The target was a MarR family transcriptional regulator from Streptomyces.

Target sequence: MKTGTETGVEAGTETGAAAGTKPGAGPESKPGAGGVAGPRPGPEAEAATFDFPLVNRTGYLLNKAGALLMQEAERVLEGQGMRMRYFYVLAALEGRHPLSQQDLSRLLNLDPTTMVAIIDEMESAGHVERRRNPADRRRYILHLTDDGRRTLGRASLAVGEVEERFLATVADRDREQLRQILRRLLADRWPSVISCE

Starting nanobody, numbered sequentially: QLQLVETGGGLVKPGGSLRLSCVVSGFSVSNYYMAWVRQAPGKELEWVSTILKLTDRIYYEDSVRGRFTISTDNAKNTLYLQMSSLKPEDTAVYYCARTVNPYVSSRGEGDPWGQGTQVTVSS

Modelled complex:
């Protein structure tokens, strides 16, 4: 049995969907239009008679779509015993560059106490190990173990299937265009992670 | 319905080059570990290379490092293996696969694999 040990890390498309949002905040079960006085019966499920003009604002749609996707991904990860922020840390550590706990806190917008707790949990589970930073031996760099990478693989499968179902009505070329639009929106606001391409 | 279809195999002389393609439908190649594995006649499966495009992390088996390049094209939902400086030892059926283990050692239960494409390196 052969195992490749190449650790070529290149700065990439790491996205912290949890930036500014706490992944463990239980989902709100709202259709996003819940502030309107009772819905009227419509002729068909897709042809609702419910007039809610906020659906004409791109920002509202973006927020609603993001909230629904995150709610489903969190539910699926909970079924595997994993919190969303745990998955985000796994994915961040698989990235191209070595990261410290401080780097992770900044990238994921999590306070240091929360980050310490997550890393301790991961280390206890055998998913992460600490190494002394060769450039500064007083600091640690975090690395995924092989078991950590397998755990990321399983979580990526679960989250990826949620995304596939969420985007099922969107053709592949439009999905790629959407990703590029979102990256452009974030480039000036999250330049340490999103590169302009 | 998940489908992976490998193409680009063929007969090539030592030192030559080939590009293998794996066109994927049913899921986005960018979100998962995607791997190339090969099986030479009478031999066990040998892992070749893995990419997780989400993180831009790439892994290569030692014997192909520097000669093979794995990549994706998200717009075409396609995984590639660019092979150069081919040797007779590279003769095998090449499969693409989605996997949860970046170092594929066997076909996992439920992991989708393609049917393979034959690469033959000989004079």
């Amino acid at each position: 049995m052969k195992t490749g040990t190449e650790t070529g890390v290149e700065a990439g498309t790491e996205t912290g969907a949890a930036a500014g949002t706490k992944p463990g905040a239980g989902p709100e079960s709202k259709p996003g239009a819940g502030g309107v006085a009772g819905p009227r019966p419509g002729p068909e499920a897709e042809a609702a008679t419910f007039d809610f003009p906020l659906v004409n604002r791109t920002g509202y749609l973006l927020n609603k779509a993001g909230a629904l996707l995150m709610q489903e991904a969190e539910r699926v990860l909970e079924g595997q015993g994993m919190r969303m922020r745990y998955f985000y840390v796994l994915a961040a550590l698989e990235g191209r560059h070595p990261l410290s706990q401080q780097d992770l806190s900044r990238l994921l917008n999590l306070d240091p106490t929360t980050m310490v707790a997550i890393i301790d949990e991961m280390e206890s589970a055998g998913h992460v190990e600490r190494r002394r930073n060769p450039a500064d031996r007083r600091r640690y760099i975090l690395h995924l173990t092989d078991d950590g990478r397998r755990t990321l693989g399983r979580a990526s499968l679960a989250v990826g299937e949620v995304e596939e179902r969420f985007l099922a009505t969107v053709a592949d070329r439009d999905r790629e265009q959407l990703r590029q639009i979102l990256r452009r929106l974030l480039a000036d606001r999250w330049p340490s992670v999103i590169s302009c391409e | 319905q998940l489908q992976l279809v490998e193409t680009g195999g063929g007969l090539v002389k030592p030192g030559g080059s080939l590009r293998l393609s794996c066109v994927v439908s049913g899921f986005s190649v960018s979100n998962y570990y995607m791997a190339w594995v090969r099986q030479a006649p009478g031999k066990e499966l040998e892992w070749v290379s893995t990419i997780l495009k989400l993180t831009d992390r790439i892994y290569y088996e030692d014997s192909v490092r520097g000669r093979f390049t794995i990549s994706t094209d998200n717009a075409k939902n396609t995984l590639y293996l660019q092979m150069s400086s081919l040797k007779p030892e590279d003769t095998a059926v090449y499969y693409c696969a989605r996997t949860v283990n970046p170092y594929v050692s066997s076909r996992g239960e439920g992991d989708p694999w393609g049917q393979g494409t034959q690469v033959t390196v000989s004079s």

All structures and changes in binding described here were predicted computationally rather than measured.

## Mutant 1

With R57S and Y103E, the nanobody was expected to be a stronger binder than the start. In CDR2, Arg57 had hydrogen-bonded to the backbone of target Glu94 and Gly95, whereas Ser57 bonded to both the backbone and side chain of Glu94. In CDR3, Tyr103 had grazed target Asp146 and Arg149, and Glu103 made no lasting contact. The pose also shifted, and neither edit could be credited alone. Both were carried forward as the running best.

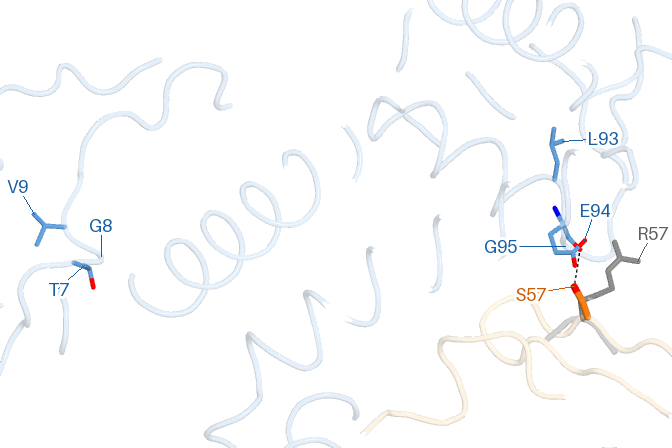
R57S near target Leu93, Glu94 and Gly95, with the old side chain in gray, the new in orange and target residues in blue. Throughout, dashed lines are the polar contacts of just the one model drawn; the text counts only contacts that most of the models share.

## Mutant 2

R98K, in CDR3, was predicted to weaken binding greatly relative to the running best. Arg98 had rested against target Leu157 and formed a salt bridge with Glu161, but the mutant could not be placed reliably. Since lysine kept the charge, arginine's reach or broad guanidinium group probably mattered.

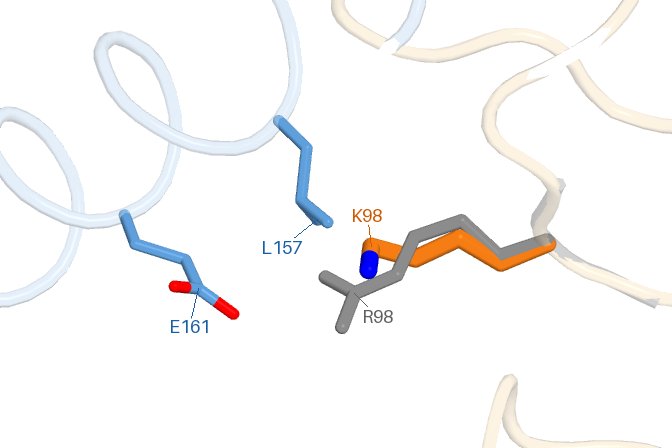
R98K overlaid on the earlier pose, with target Leu157 and Glu161.

## Mutant 3

For V100P, predicted binding was much weaker. Val100 of CDR3 had lain against target Gly153, Arg154 and Leu157, and no dependable pose emerged with proline. Its ring may have restricted the loop backbone unfavorably.

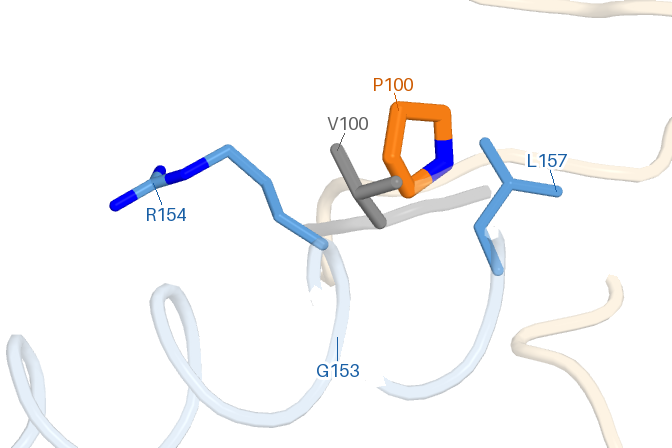
V100P with target Gly153, Arg154 and Leu157.

## Mutant 4

The T55R mutant was expected to be a far weaker binder. Thr55 of CDR2 had fitted against target Ala91 and Glu94. The mutant's placement was uncertain, possibly because arginine was too bulky so close to the target helix.

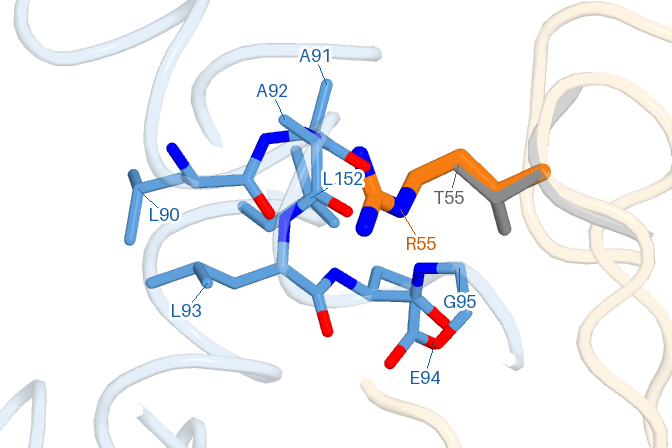
T55R superimposed on the earlier pose, near target Ala91, Glu94 and Leu152.

## Mutant 5

G26R left predicted binding essentially unchanged and was not retained. Glycine and arginine alike only brushed target Glu164, suggesting that this CDR1 position was peripheral.

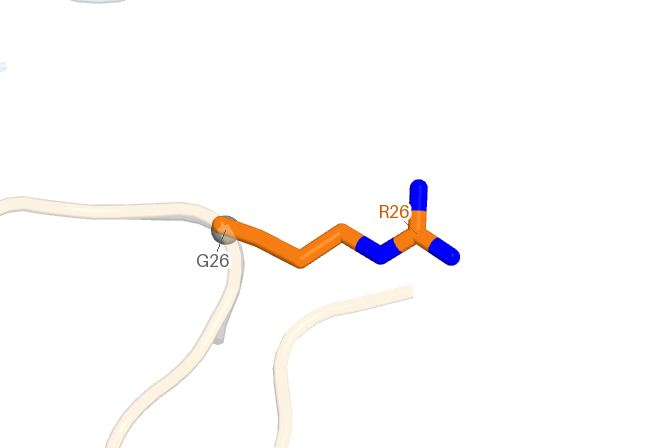
G26R, with no target residue close enough to draw.

## Mutant 6

Together, Y33F and N101G were predicted to weaken binding sharply. Tyr33 of CDR1 had hydrogen-bonded to target Glu94 and contacted Gly153, while Asn101 of CDR3 had leaned on target Arg150. The edits removed a hydroxyl and a whole side chain, respectively, and left no trustworthy pose. Their effects could not be separated.

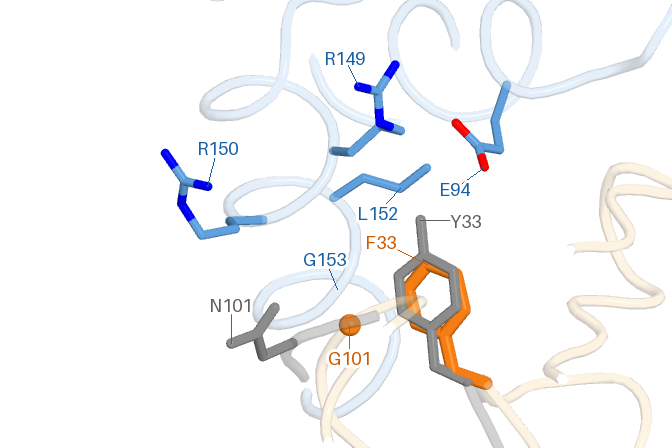
Y33F and N101G near target Glu94, Arg150 and Gly153.

## Mutant 7

With Y33R, predicted binding was far weaker. Although arginine could in principle pair with target Glu94, the mutant had no well-defined pose. Positive charge apparently could not substitute for tyrosine's hydrogen bond and its fit against target Gly153.

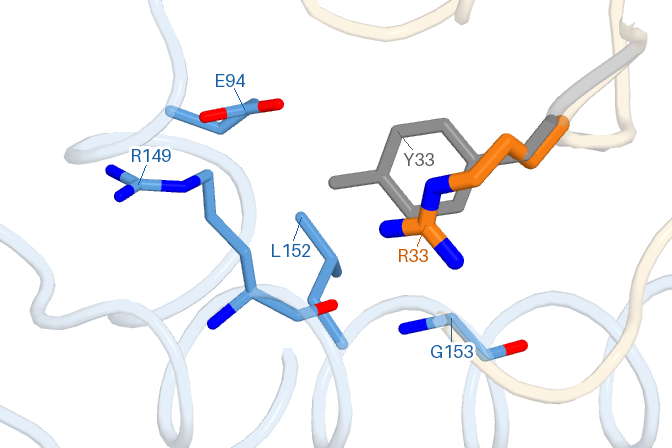
Y33R laid onto the earlier pose, with target Glu94, Arg149, Leu152 and Gly153.

## Mutant 8

G110A was predicted to strengthen binding and joined the running best. Neither residue at this CDR3 position made persistent contact with the target, although binder Tyr33 gained packing against target Glu94. Alanine may have steadied the loop, but the contacts offered no direct explanation.

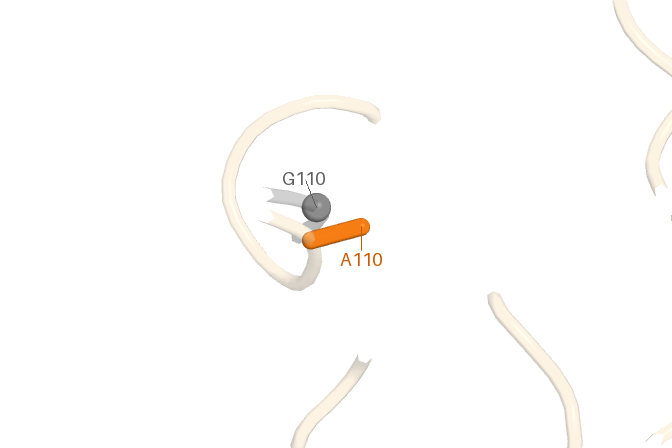
G110A, with no target residue within drawing distance.

## Mutant 9

The mutant carrying Y33F and V100A was expected to be a weaker binder than the running best. Binder Phe33 still met target Gly153 but lost the hydrogen bond and packing with Glu94. Binder Ala100 retained valine's contacts with target Gly153, Arg154 and Leu157. This pointed toward the missing hydroxyl, though the smaller alanine could also have contributed.

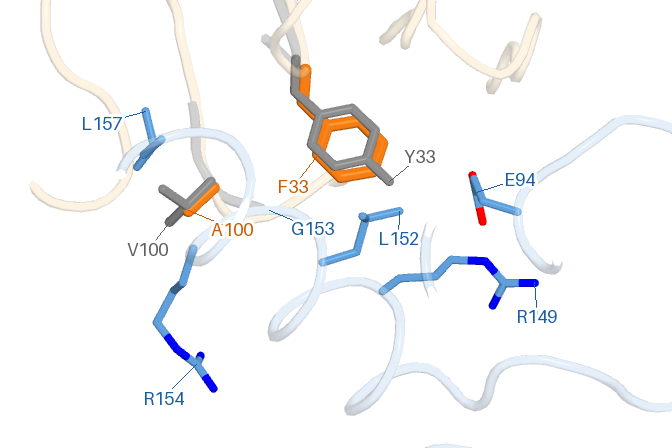
V100A and Y33F near target Glu94, Gly153, Arg154 and Leu157.

## Mutant 10

Combining I58T with N101G was predicted to weaken binding. Position 58 in CDR2 had no consistent target contact before or after. Binder Gly101 lost asparagine's contact with target Arg150, neighboring Val100 lost target Gly153 and Arg154, and binder Tyr32 lost a hydrogen bond to target Glu164. Glycine may have loosened CDR3, although an effect of I58T was not excluded.

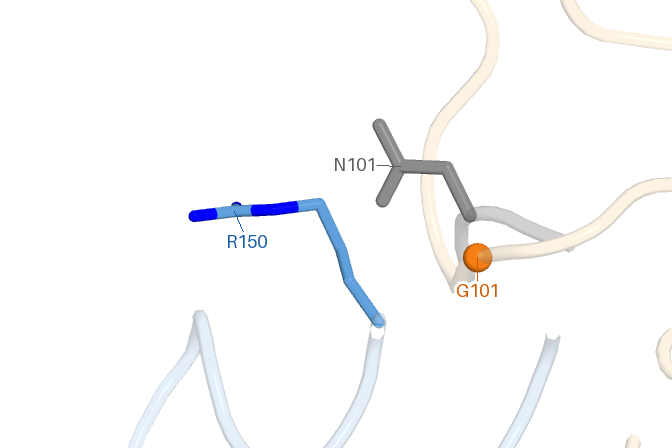
N101G beside target Arg150.

## Mutant 11

After L52H, predicted binding was stronger, and this mutant became the running best. Leu52 of CDR2 had only skimmed target Glu94 and Leu152. Histidine packed against both and hydrogen-bonded to target Glu94 and Ser156. Hydrogen bonds also appeared between binder Tyr33 and the target Arg149 backbone, and between binder Thr55 and target Glu94. A ring able to donate and accept hydrogen bonds seemed to suit this partly polar site better than leucine.

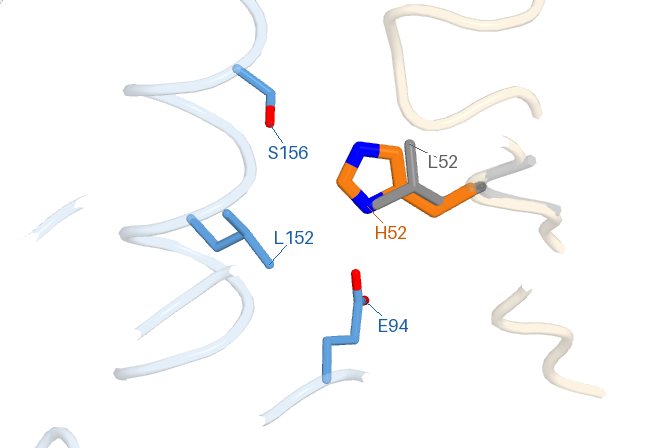
L52H with target Glu94, Leu152 and Ser156.

## Mutant 12

N101H was predicted to weaken binding. Binder His101 preserved the contact with target Arg150 and added packing and a hydrogen bond to Asp146, but the pose moved. The local contacts did not explain the loss; accommodating the larger ring may have compromised the overall fit.

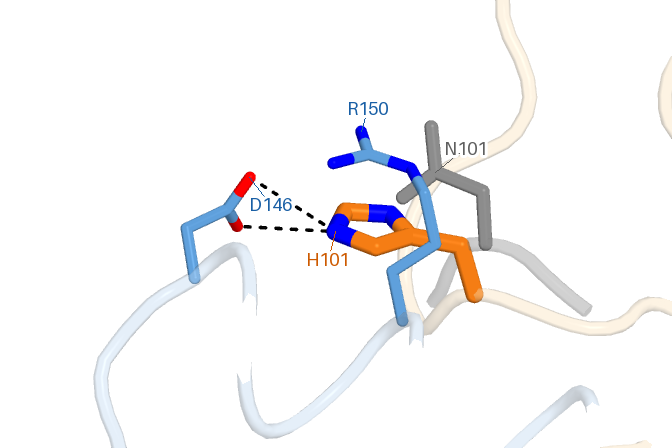
N101H with target Asp146 and Arg150.

## Mutant 13

With S28H and Y32N, both in CDR1, the nanobody was expected to be a weaker binder. His28 kept serine's backbone hydrogen bond to target Glu164. Tyr32 had covered target Leu157 and Gly160 and hydrogen-bonded to Glu164 and the backbone of Gly160 and Glu161, whereas Asn32 scarcely reached target Ser156 and Leu157. Binder Asn31 gained contact with target Gly160 but lost its hydrogen bond to Glu163, and binder Arg98 lost its salt bridge. Removing tyrosine was the likelier cause, though it was not tested alone.

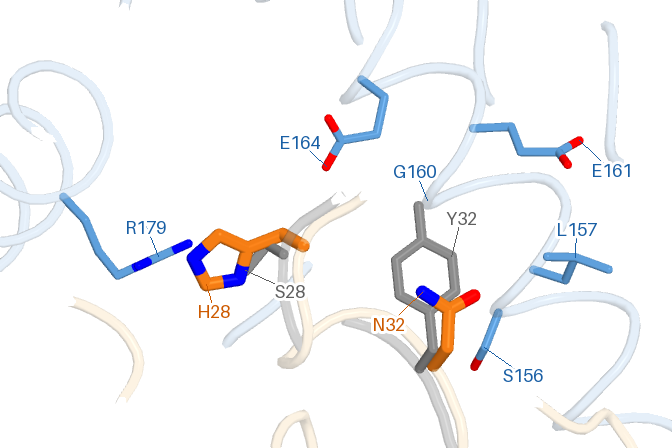
Y32N and S28H near target Leu157, Gly160, Glu161 and Glu164.

## Mutant 14

For Y33R paired with S57G, predicted binding was much weaker. Binder Arg33 formed a salt bridge with target Glu94 and kept the bond to the Arg149 backbone, but lacked tyrosine's packing against Glu94 and Gly153. Binder Gly57 lost serine's bond to the Glu94 backbone and hardly met that residue. Elsewhere, binder Tyr32 lost its bond to target Glu164, and binder Arg98 disengaged from target Leu157 and Glu161. The new charge pair apparently could not offset these losses.

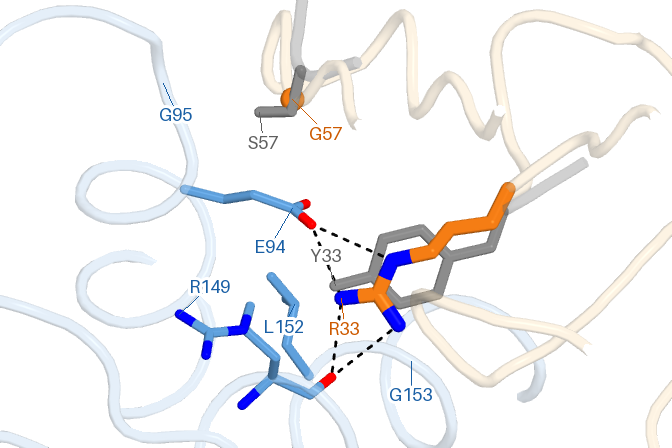
Y33R and S57G near target Glu94, Gly95, Arg149 and Gly153.

## Mutant 15

P102Y, in CDR3, was predicted to weaken binding substantially. Tyrosine contacted target Arg149 as proline had, but the nanobody shifted. Binder Tyr33 lost its bond to the Arg149 backbone, and binder His52 and Tyr59 lost packing against target Leu152 and Arg149, respectively. Compact, rigid proline may have helped keep these residues seated.

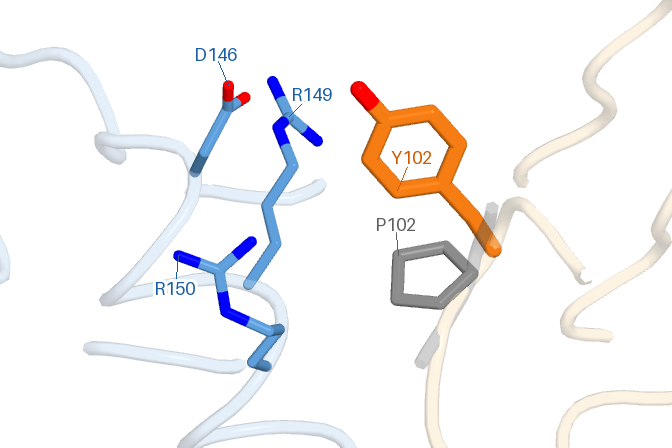
P102Y with target Asp146, Arg149 and Arg150.

## Mutant 16

The Y59G mutant was expected to be a much weaker binder. Tyr59 of CDR2 had hydrogen-bonded to target Glu94 and pressed against Glu94 and Arg149. Glycine maintained none of this, and binder Ser57 lost its bond to the Glu94 backbone, suggesting that tyrosine also supported nearby interactions.

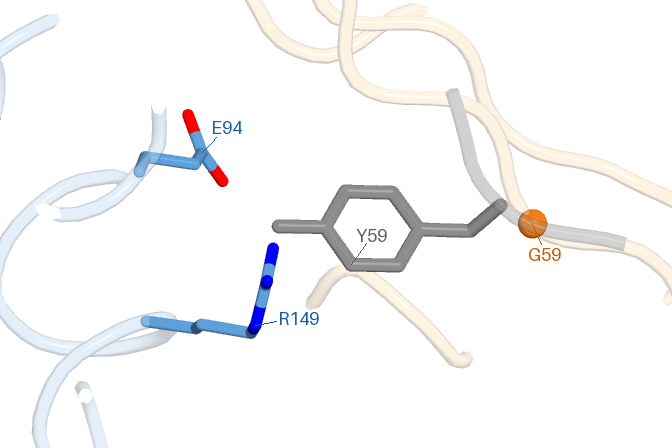
Y59G with target Glu94 and Arg149.

## Final design and target preferences

Mutant 11 was the best overall. It carried L52H, R57S, Y103E and G110A, and its predicted binding was far stronger than that of the start.

Final sequence: QLQLVETGGGLVKPGGSLRLSCVVSGFSVSNYYMAWVRQAPGKELEWVSTIHKLTDSIYYEDSVRGRFTISTDNAKNTLYLQMSSLKPEDTAVYYCARTVNPEVSSRGEADPWGQGTQVTVSS

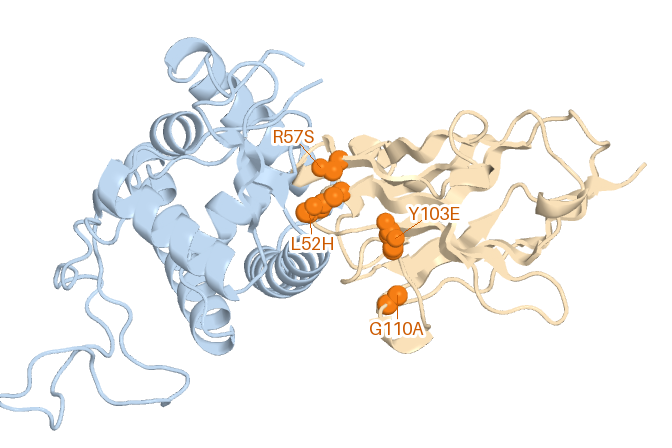
The final complex, with the target in pale blue, the binder in pale orange and side chains differing from the start as orange spheres.

The predictions favored surrounding target Glu94 with neutral side chains that both packed and hydrogen-bonded: tyrosines at binder positions 33 and 59, histidine at 52, and small hydroxyl-bearing residues at 55 and 57, although position 57 was never edited alone. Along the target's helical surface from Arg149 to Glu164, they favored the binder's aromatic Tyr32, the long, charged Arg98 opposite target Glu161, and compact CDR3 residues in Val100, Asn101 and Pro102. Away from direct contact, alanine was preferred to glycine at binder position 110.

The binder edits to avoid, by these predictions, were arginine at 33 or 55, glycine at 59, lysine at 98, proline at 100 and larger rings at 101 or 102. Paired edits also cautioned against shortening Tyr32, removing the Tyr33 hydroxyl or placing glycine at 57 or 101. Despite the glutamates at this site, the predictions favored close fit and well-placed hydrogen bonds over added positive charge.